Scientist: Our target is a phage tail assembly chaperone from Lactobacillaceae, and the starting design is a 69-residue minibinder.

Target sequence: MKIKVKQLGNKSYQVKLSNRNMRSALETQLSLAKFDDMDEDTSWIEQNKQVLATLDMMLDFIREILKLTDKENEKLQELEYQETIEITNYIIARMNGMSDEDLKKAQEVDAQKSSARSGDLGTAEPA

Starting binder: SDEFIEFQRERAERFMPRLRRGIERMRRRGEDGDRLSKYERLYDALASGDLSPAELVYLLAKVFIALVA

Modelled complex:
């Protein structure tokens, strides 16, 4: 399948839905889900260690899945943590059969809400 | 796939109590900043049950970011 990652440019990447690639996507997805189970009483060191491990896994996943060149990987390393999470979730969703059109539409709707004035949200909460 | 979508819904259910606890703490302390508003919007969006699968995937990325920050 072909995947475009806007944060890396306009290049279209060929992603093969091989057993290896699907396993890598599942492992990455499970690593993200580990954060759901983290105890609020977990020490600061353990929390940051898990965040770093998840970041490294996402960066490795993106590089391997898209077969990034060294130059493209340098660009990936310079992205914000938020952007890395967005790219990872996008690729995993696409590999699991979600359409590019639906994902872009959902992202555009949210961007419009975030850019809009907060007045609409404020009117919904009297107190 | 349907299994993927269901997995994402289960993640949403796990995130909701963490968001709710954060909202309650901020309200109890009298905080009314941008962080409280962000948590409230994310919680309401997850609780609505009116999300397409694509909207859910995108929203979960935002919730994850909010919880790690």
């Amino acid at each position: 399948m072909k995947i475009k990652v806007k944060q890396l440019g306009n290049k279209s990447y060929q992603v093969k839905l091989s057993n290896r690639n699907m396993r890598s996507a599942l492992e990455t997805q499970l690593s993200l889900a580990k954060f759901d189970d983290m105890d609020e009483d977990t020490s600061w060191i353990e929390q940051n260690k898990q965040v770093l491990a998840t970041l490294d896994m996402m960066l490795d996943f993106i590089r391997e899945i898209l077969k990034l060149t060294d130059k493209e990987n340098e660009k990936l390393q310079e992205l914000e943590y938020q952007e890395t999470i967005e790219i990872t979730n996008y690729i995993i969703a696409r590999m699991n059969g979600m359409s590019d059109e639906d994902l872009k539409k959902a992202q555009e709707v949210d961007a419009q809400k975030s850019s809009a004035r907060s007045g609409d949200l404020g009117t919904a909460e009297p107190a | 796939s349907d299994e993927f979508i269901e997995f994402q819904r289960e993640r949403a259910e796990r995130f909701m109590p963490r968001l709710r606890r954060g909202i309650e703490r901020m309200r109890r302390r009298g905080e009314d900043g941008d962080r409280l508003s962000k948590y409230e919007r994310l919680y309401d969006a997850l609780a609505s049950g009116d999300l397409s699968p694509a909207e859910l995937v995108y929203l979960l990325a935002k919730v994850f970011i909010a919880l790690v920050a």

How does the binder sit?

Colleague: Every structure and effect we discuss comes from computer prediction, not measurement. The binder mainly uses helices 1 and 3. On helix 1, F4 lies among target Q29, I92, A93, N96 and M98, while R11, R14 and R21 form salt bridges with target D36, D37 and E40. Helix 3 runs from binder A54, beside target D102 and L103, to binder V68, against target F35 and Y81. Each candidate is made from, and compared with, the best design so far, which we call the template.

Scientist: Binder A54, early in helix 3, rests against target D102 and L103. What does A54→V do?

Colleague: Predicted affinity falls sharply. The binder can't be placed reliably, so there are no new contacts to interpret. Valine branches close to the backbone, which may crowd this spot and suits a helix less well than alanine.

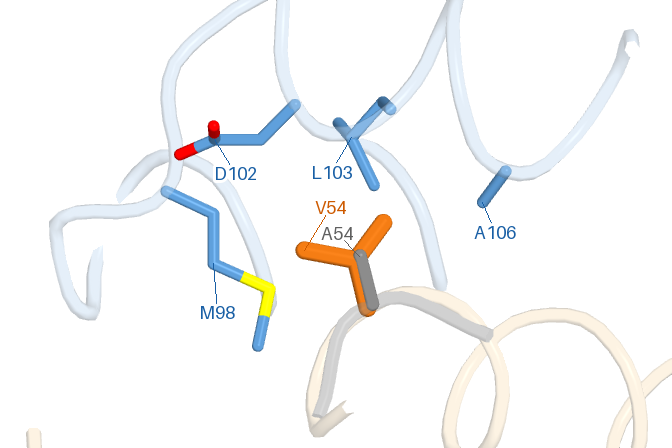
A54→V near target M98, D102, L103 and A106, with the old side chain gray, the new one orange and target residues blue. Only one of the repeated predictions is pictured each time, with dashes for its possible hydrogen bonds; the description keeps to bonds found in a majority of the models.

Scientist: On helix 1, R14 touches target D36 and forms a salt bridge with D37. How about R14→Y?

Colleague: That candidate is a poorer predicted binder, with an uncertain position on the target. Tyrosine presumably can't replace a positive charge facing these aspartates.

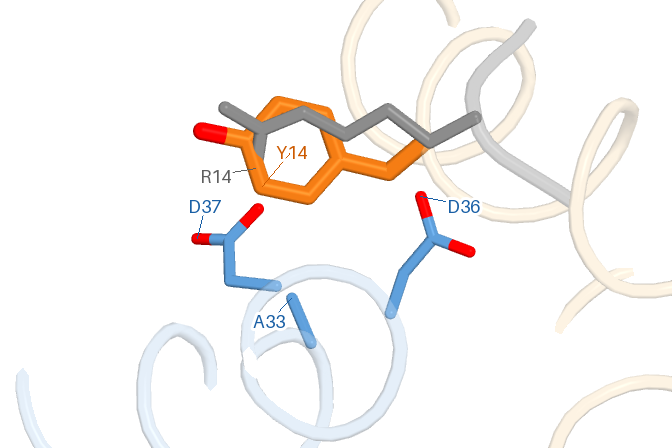
R14→Y beside target A33, D36 and D37.

Scientist: E55 on helix 3 contacts target A106. What happens with E55→W?

Colleague: Computed binding goes down, and no dependable arrangement emerges. The bulky indole may fit badly where a flexible, charged glutamate can reach water.

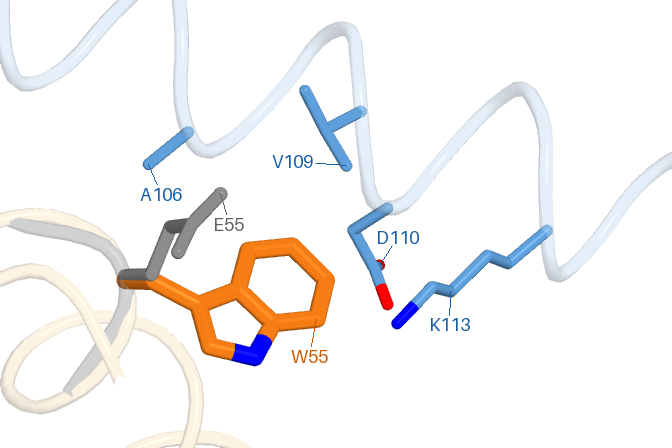
E55→W with target A106, V109, D110 and K113.

Scientist: A turn along, Y58 lies against target Q107 and D110. And Y58→K?

Colleague: The modelled interface deteriorates badly, leaving the binder's placement unresolved. Lysine might in principle pair with the aspartate, but the result suggests that the ring's broad surface matters more.

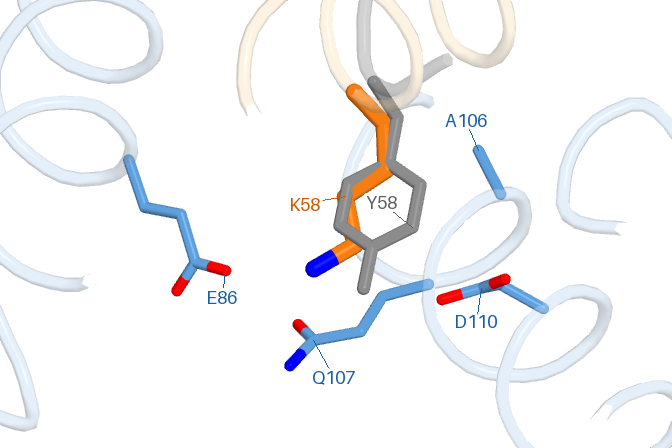
Y58→K among target E86, A106, Q107 and D110.

Scientist: P53, at the start of helix 3, only grazes target M98. What about P53→M?

Colleague: Predicted affinity falls, and the complex is too uncertain to show why. Proline often suits a helix's first turn, and a long, flexible replacement may be awkward there.

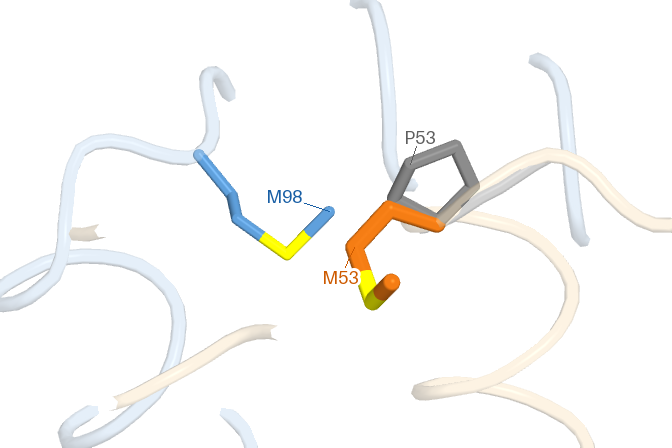
P53→M next to target M98.

Scientist: Back to binder A54 and its neighbours, target D102 and L103. How does A54→W fare?

Colleague: It gives a poorer predicted binder, again without a trustworthy placement. Both larger residues lose to alanine, suggesting limited room, although size can't be everything, since valine does more harm than tryptophan.

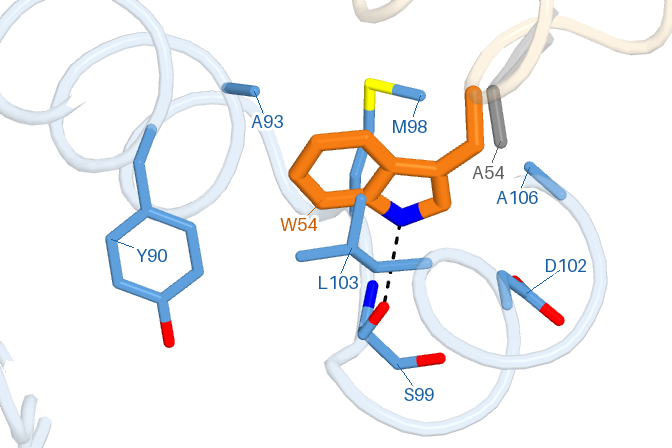
A54→W with target Y90, A93, M98, D102 and L103.

Scientist: Late in helix 3, I65 meets target Q82 and I85. What follows from I65→R?

Colleague: Computed binding goes down, with no clear picture of the complex. A long, charged side chain is probably a poor partner for target I85. The starting design is still the template.

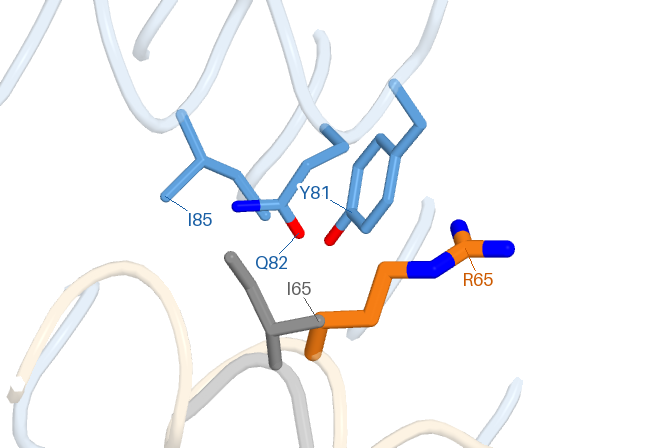
I65→R near target Y81, Q82 and I85.

Scientist: F15 on helix 1 leans on target D36. What does F15→L do?

Colleague: Predicted affinity rises greatly, and this becomes the template. Leucine touches the same aspartate, so the contacts don't explain the gain. Perhaps a smaller, helix-friendly side chain sits more easily between the binder's core and the target.

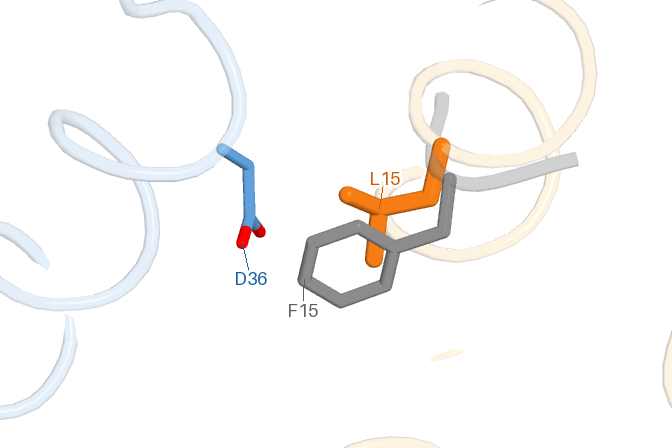
F15→L beside target D36.

Scientist: With L15 in place, binder P53 still just brushes target M98. How about P53→S?

Colleague: The modelled interface is essentially unchanged, so proline stays. Serine makes the same faint contact. A small residue seems acceptable here, though the methionine comparison comes from an earlier template.

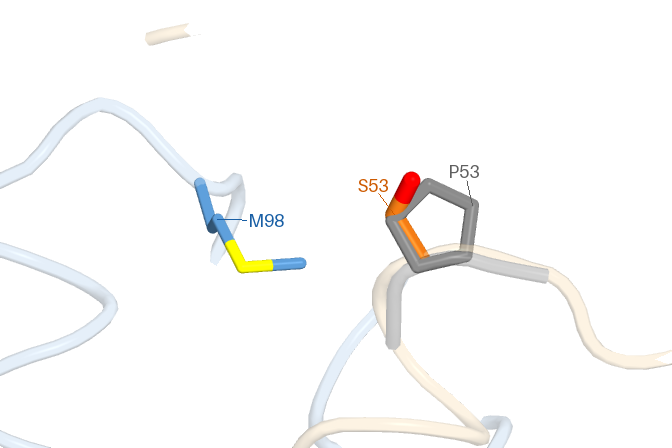
P53→S next to target M98.

Scientist: K38, on helix 2, has no lasting contact with the target. And K38→R?

Colleague: Computed binding holds about level, and lysine is kept. Arginine finds no steady partner either, as might be expected from a swap that preserves charge outside the main interface.

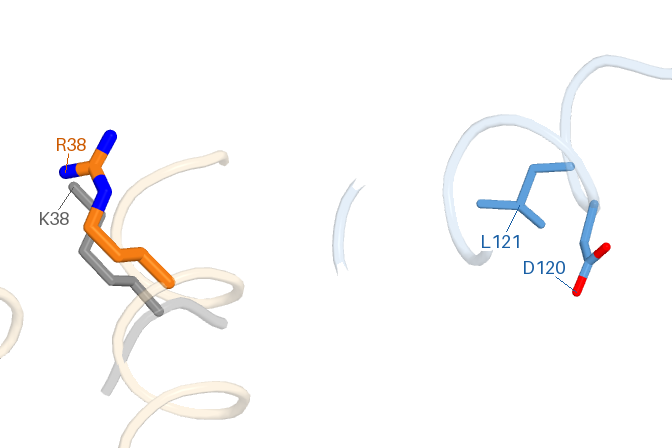
K38→R with target D120 and L121.

Scientist: Early in helix 1, F4 nestles among target Q29, I92, A93, N96 and M98. What happens with F4→T?

Colleague: The modelled interface deteriorates. Threonine keeps only target A93 and M98. Elsewhere, binder R11 gains contact with target D36, binder V57 replaces A61 against target N89, and binder Y58 hydrogen-bonds to the backbone of target L103. These adjustments apparently can't make up for the missing ring.

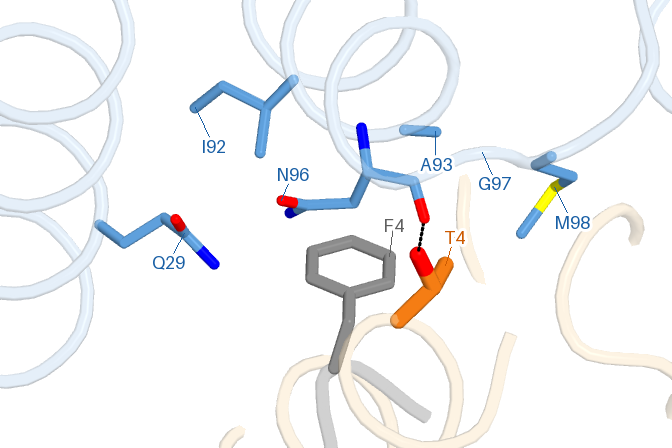
F4→T among target Q29, I92, A93, N96 and M98.

Scientist: And F4→S, replacing the same ring in that patch between target Q29 and M98?

Colleague: Predicted affinity falls here too. Serine hardly reaches target A93, N96 and M98. Binder R11 and R14 gain contact with target D36, and R14 with target A33, but binder F7 leaves target A33 and binder A61 leaves target N89. A small polar group probably leaves this largely nonpolar patch uncovered.

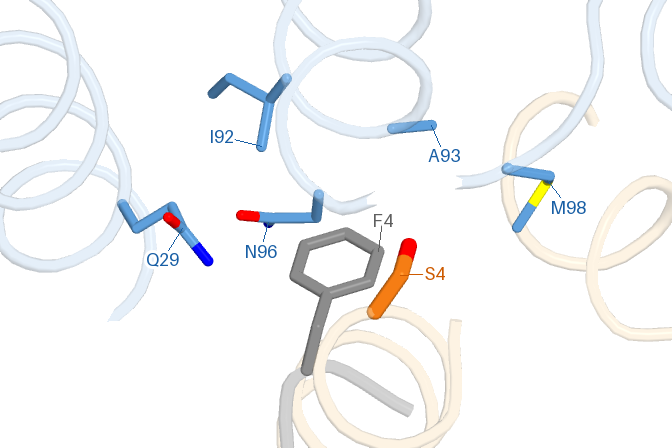
F4→S among target Q29, I92, A93, N96 and M98.

Scientist: F64 on helix 3 presses against target L32, F35 and I85. What does F64→A give?

Colleague: A poorer predicted binder. Alanine loses target L32 and only skims F35 and I85, likely leaving a gap in that hydrophobic cluster.

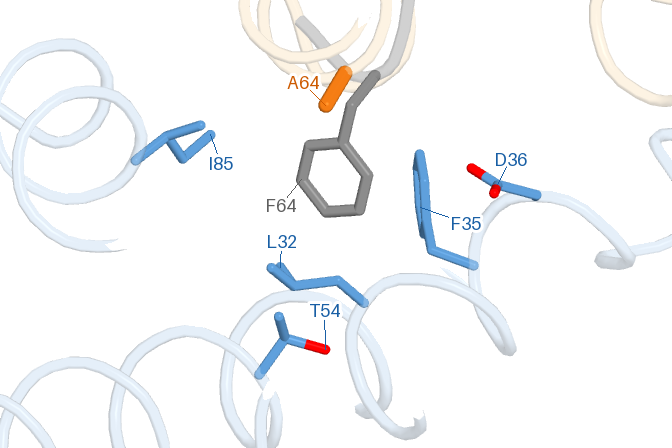
F64→A with target L32, F35, D36, T54 and I85.

Scientist: What about F64→Y, at that same contact with target L32, F35 and I85?

Colleague: The modelled interface improves, and Y64 joins L15 in the template. Tyrosine keeps the ring's partners. Binder Q8 gains a hydrogen bond to target Q29, while binder R18 settles against target F35 and trades a hydrogen bond to the backbone of target D36 for one to M38. The hydroxyl has no evident bonding partner, so the benefit may come from a subtle change in seating.

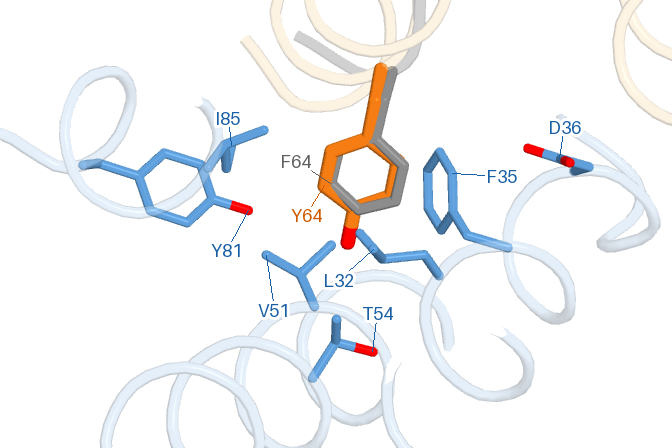
F64→Y with target L32, F35, V51, Y81 and I85.

Scientist: R18 on helix 1 now hydrogen-bonds to the backbones of target F35 and M38, and touches F35 and E40. How does R18→K fare?

Colleague: Predicted affinity stays about the same, and arginine remains. Lysine keeps the bond to target M38, touches D36 and forms a salt bridge with E40, while binder L67 picks up target F35. It looks like an even exchange between positive side chains.

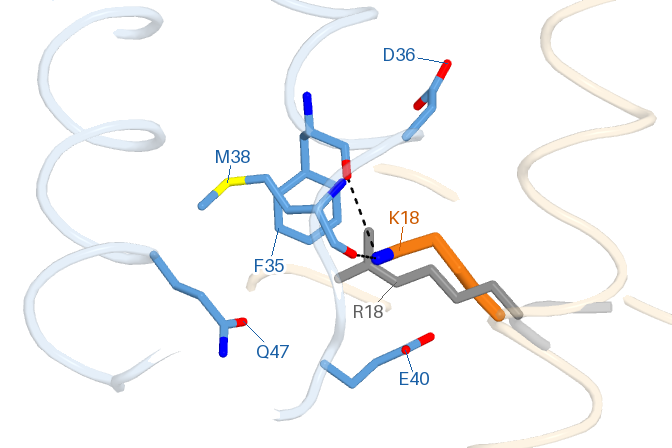
R18→K near target F35, D36, M38, E40 and Q47.

Scientist: V68, at the end of helix 3, contacts target F35, V51 and Y81. And V68→I?

Colleague: There is no real change in computed binding, so valine stays. Isoleucine meets the same residues, and its extra carbon seems to be accommodated without adding anything.

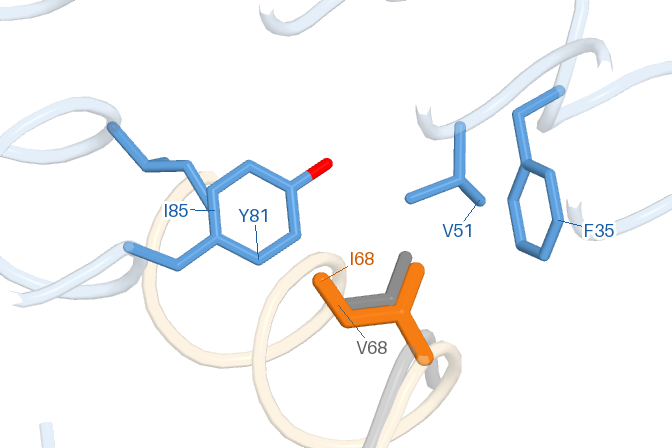
V68→I beside target F35, V51, Y81 and I85.

Scientist: Binder F4 still spans target Q29, I92, A93, N96 and M98. What does F4→V do?

Colleague: Computed binding goes down. Valine retains only target N96. Binder V57 gains target N89 and A93, and binder Y58 bonds to the backbone of target L103, but binder Q8 loses its bond to target Q29 and binder A61 parts from target N89. Taken with threonine and serine, this suggests the site needs the ring's reach, and that being nonpolar isn't enough.

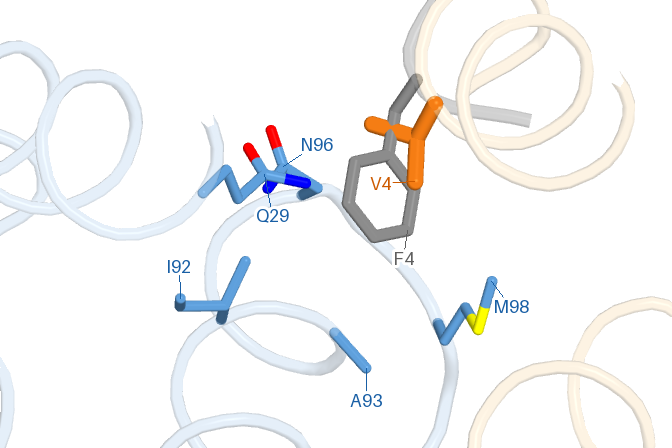
F4→V among target Q29, I92, A93, N96 and M98.

Scientist: Returning to binder I65, against target Q82 and I85, what about I65→H?

Colleague: It is neither a better nor a poorer predicted binder, and isoleucine is kept. Histidine holds those contacts and adds target Y81. Binder V57 gains target N89 and A93, binder Y58 shifts from target D110 to L103, and binder Q8 loses its bond to target Q29. A compact, mostly neutral ring may fit where arginine, on the starting template, does not.

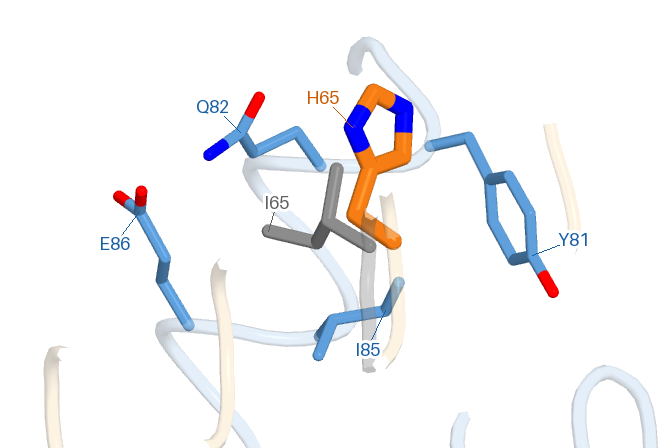
I65→H near target Y81, Q82, I85 and E86.

Scientist: A61, midway along helix 3, touches target N89. What comes of A61→M?

Colleague: Predicted affinity rises, and the substitution enters the template. Methionine keeps target N89 and extends to I85 and E86, while binder R18 regains its hydrogen bond to the backbone of target D36. The flexible side chain probably fills space that alanine leaves empty.

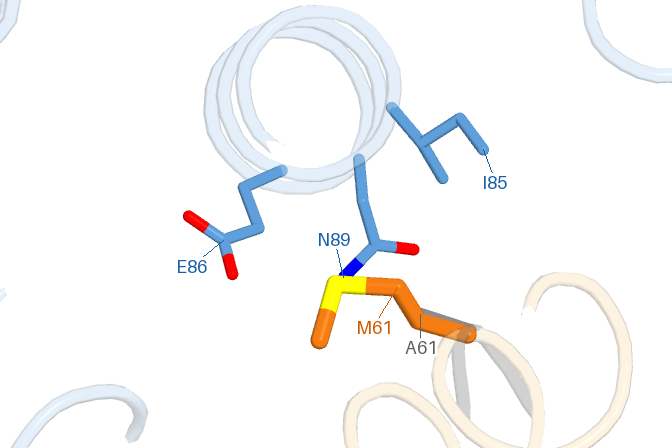
A61→M beside target I85, E86 and N89.

Scientist: Which design comes out best overall?

Colleague: The one carrying F15→L, F64→Y and A61→M. It is a far better predicted binder than the starting design, and its interface is modelled with confidence.

Final binder: SDEFIEFQRERAERLMPRLRRGIERMRRRGEDGDRLSKYERLYDALASGDLSPAELVYLLMKVYIALVA

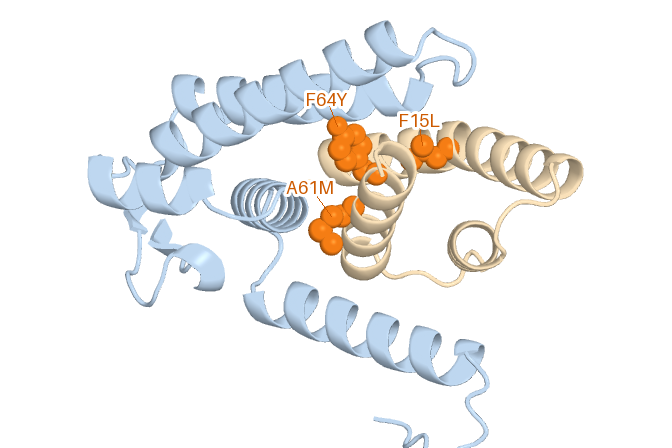
The whole final complex, with the target pale blue, the binder pale orange and the substituted side chains L15, M61 and Y64 as orange spheres.

Scientist: So what does this target want from a binder?

Colleague: The predictions favor aromatic anchors at separate patches: binder F4 against target Q29, I92, A93, N96 and M98, binder Y64 against target L32, F35 and I85, and binder Y58 along target Q107 and D110. They also favor methionine at binder position 61, reaching target I85 and E86, and leucine over phenylalanine at 15, the largest gain, though one the contacts leave unexplained.

Along helix 1, positive side chains suit the target's acidic stretch from D36 to D41. The direct evidence is at binder position 14, where tyrosine loses to arginine, and at 18, where lysine does about as well as arginine. There is also latitude for histidine at 65, isoleucine at 68 and serine at 53.

The predictions argue against shrinking the rings at binder positions 4 and 64, trading Y58 for lysine, or putting arginine at 65. They also disfavor added bulk at 53 to 55, especially in place of A54. Extra size seems to pay where there is unoccupied target surface within reach, as at 61.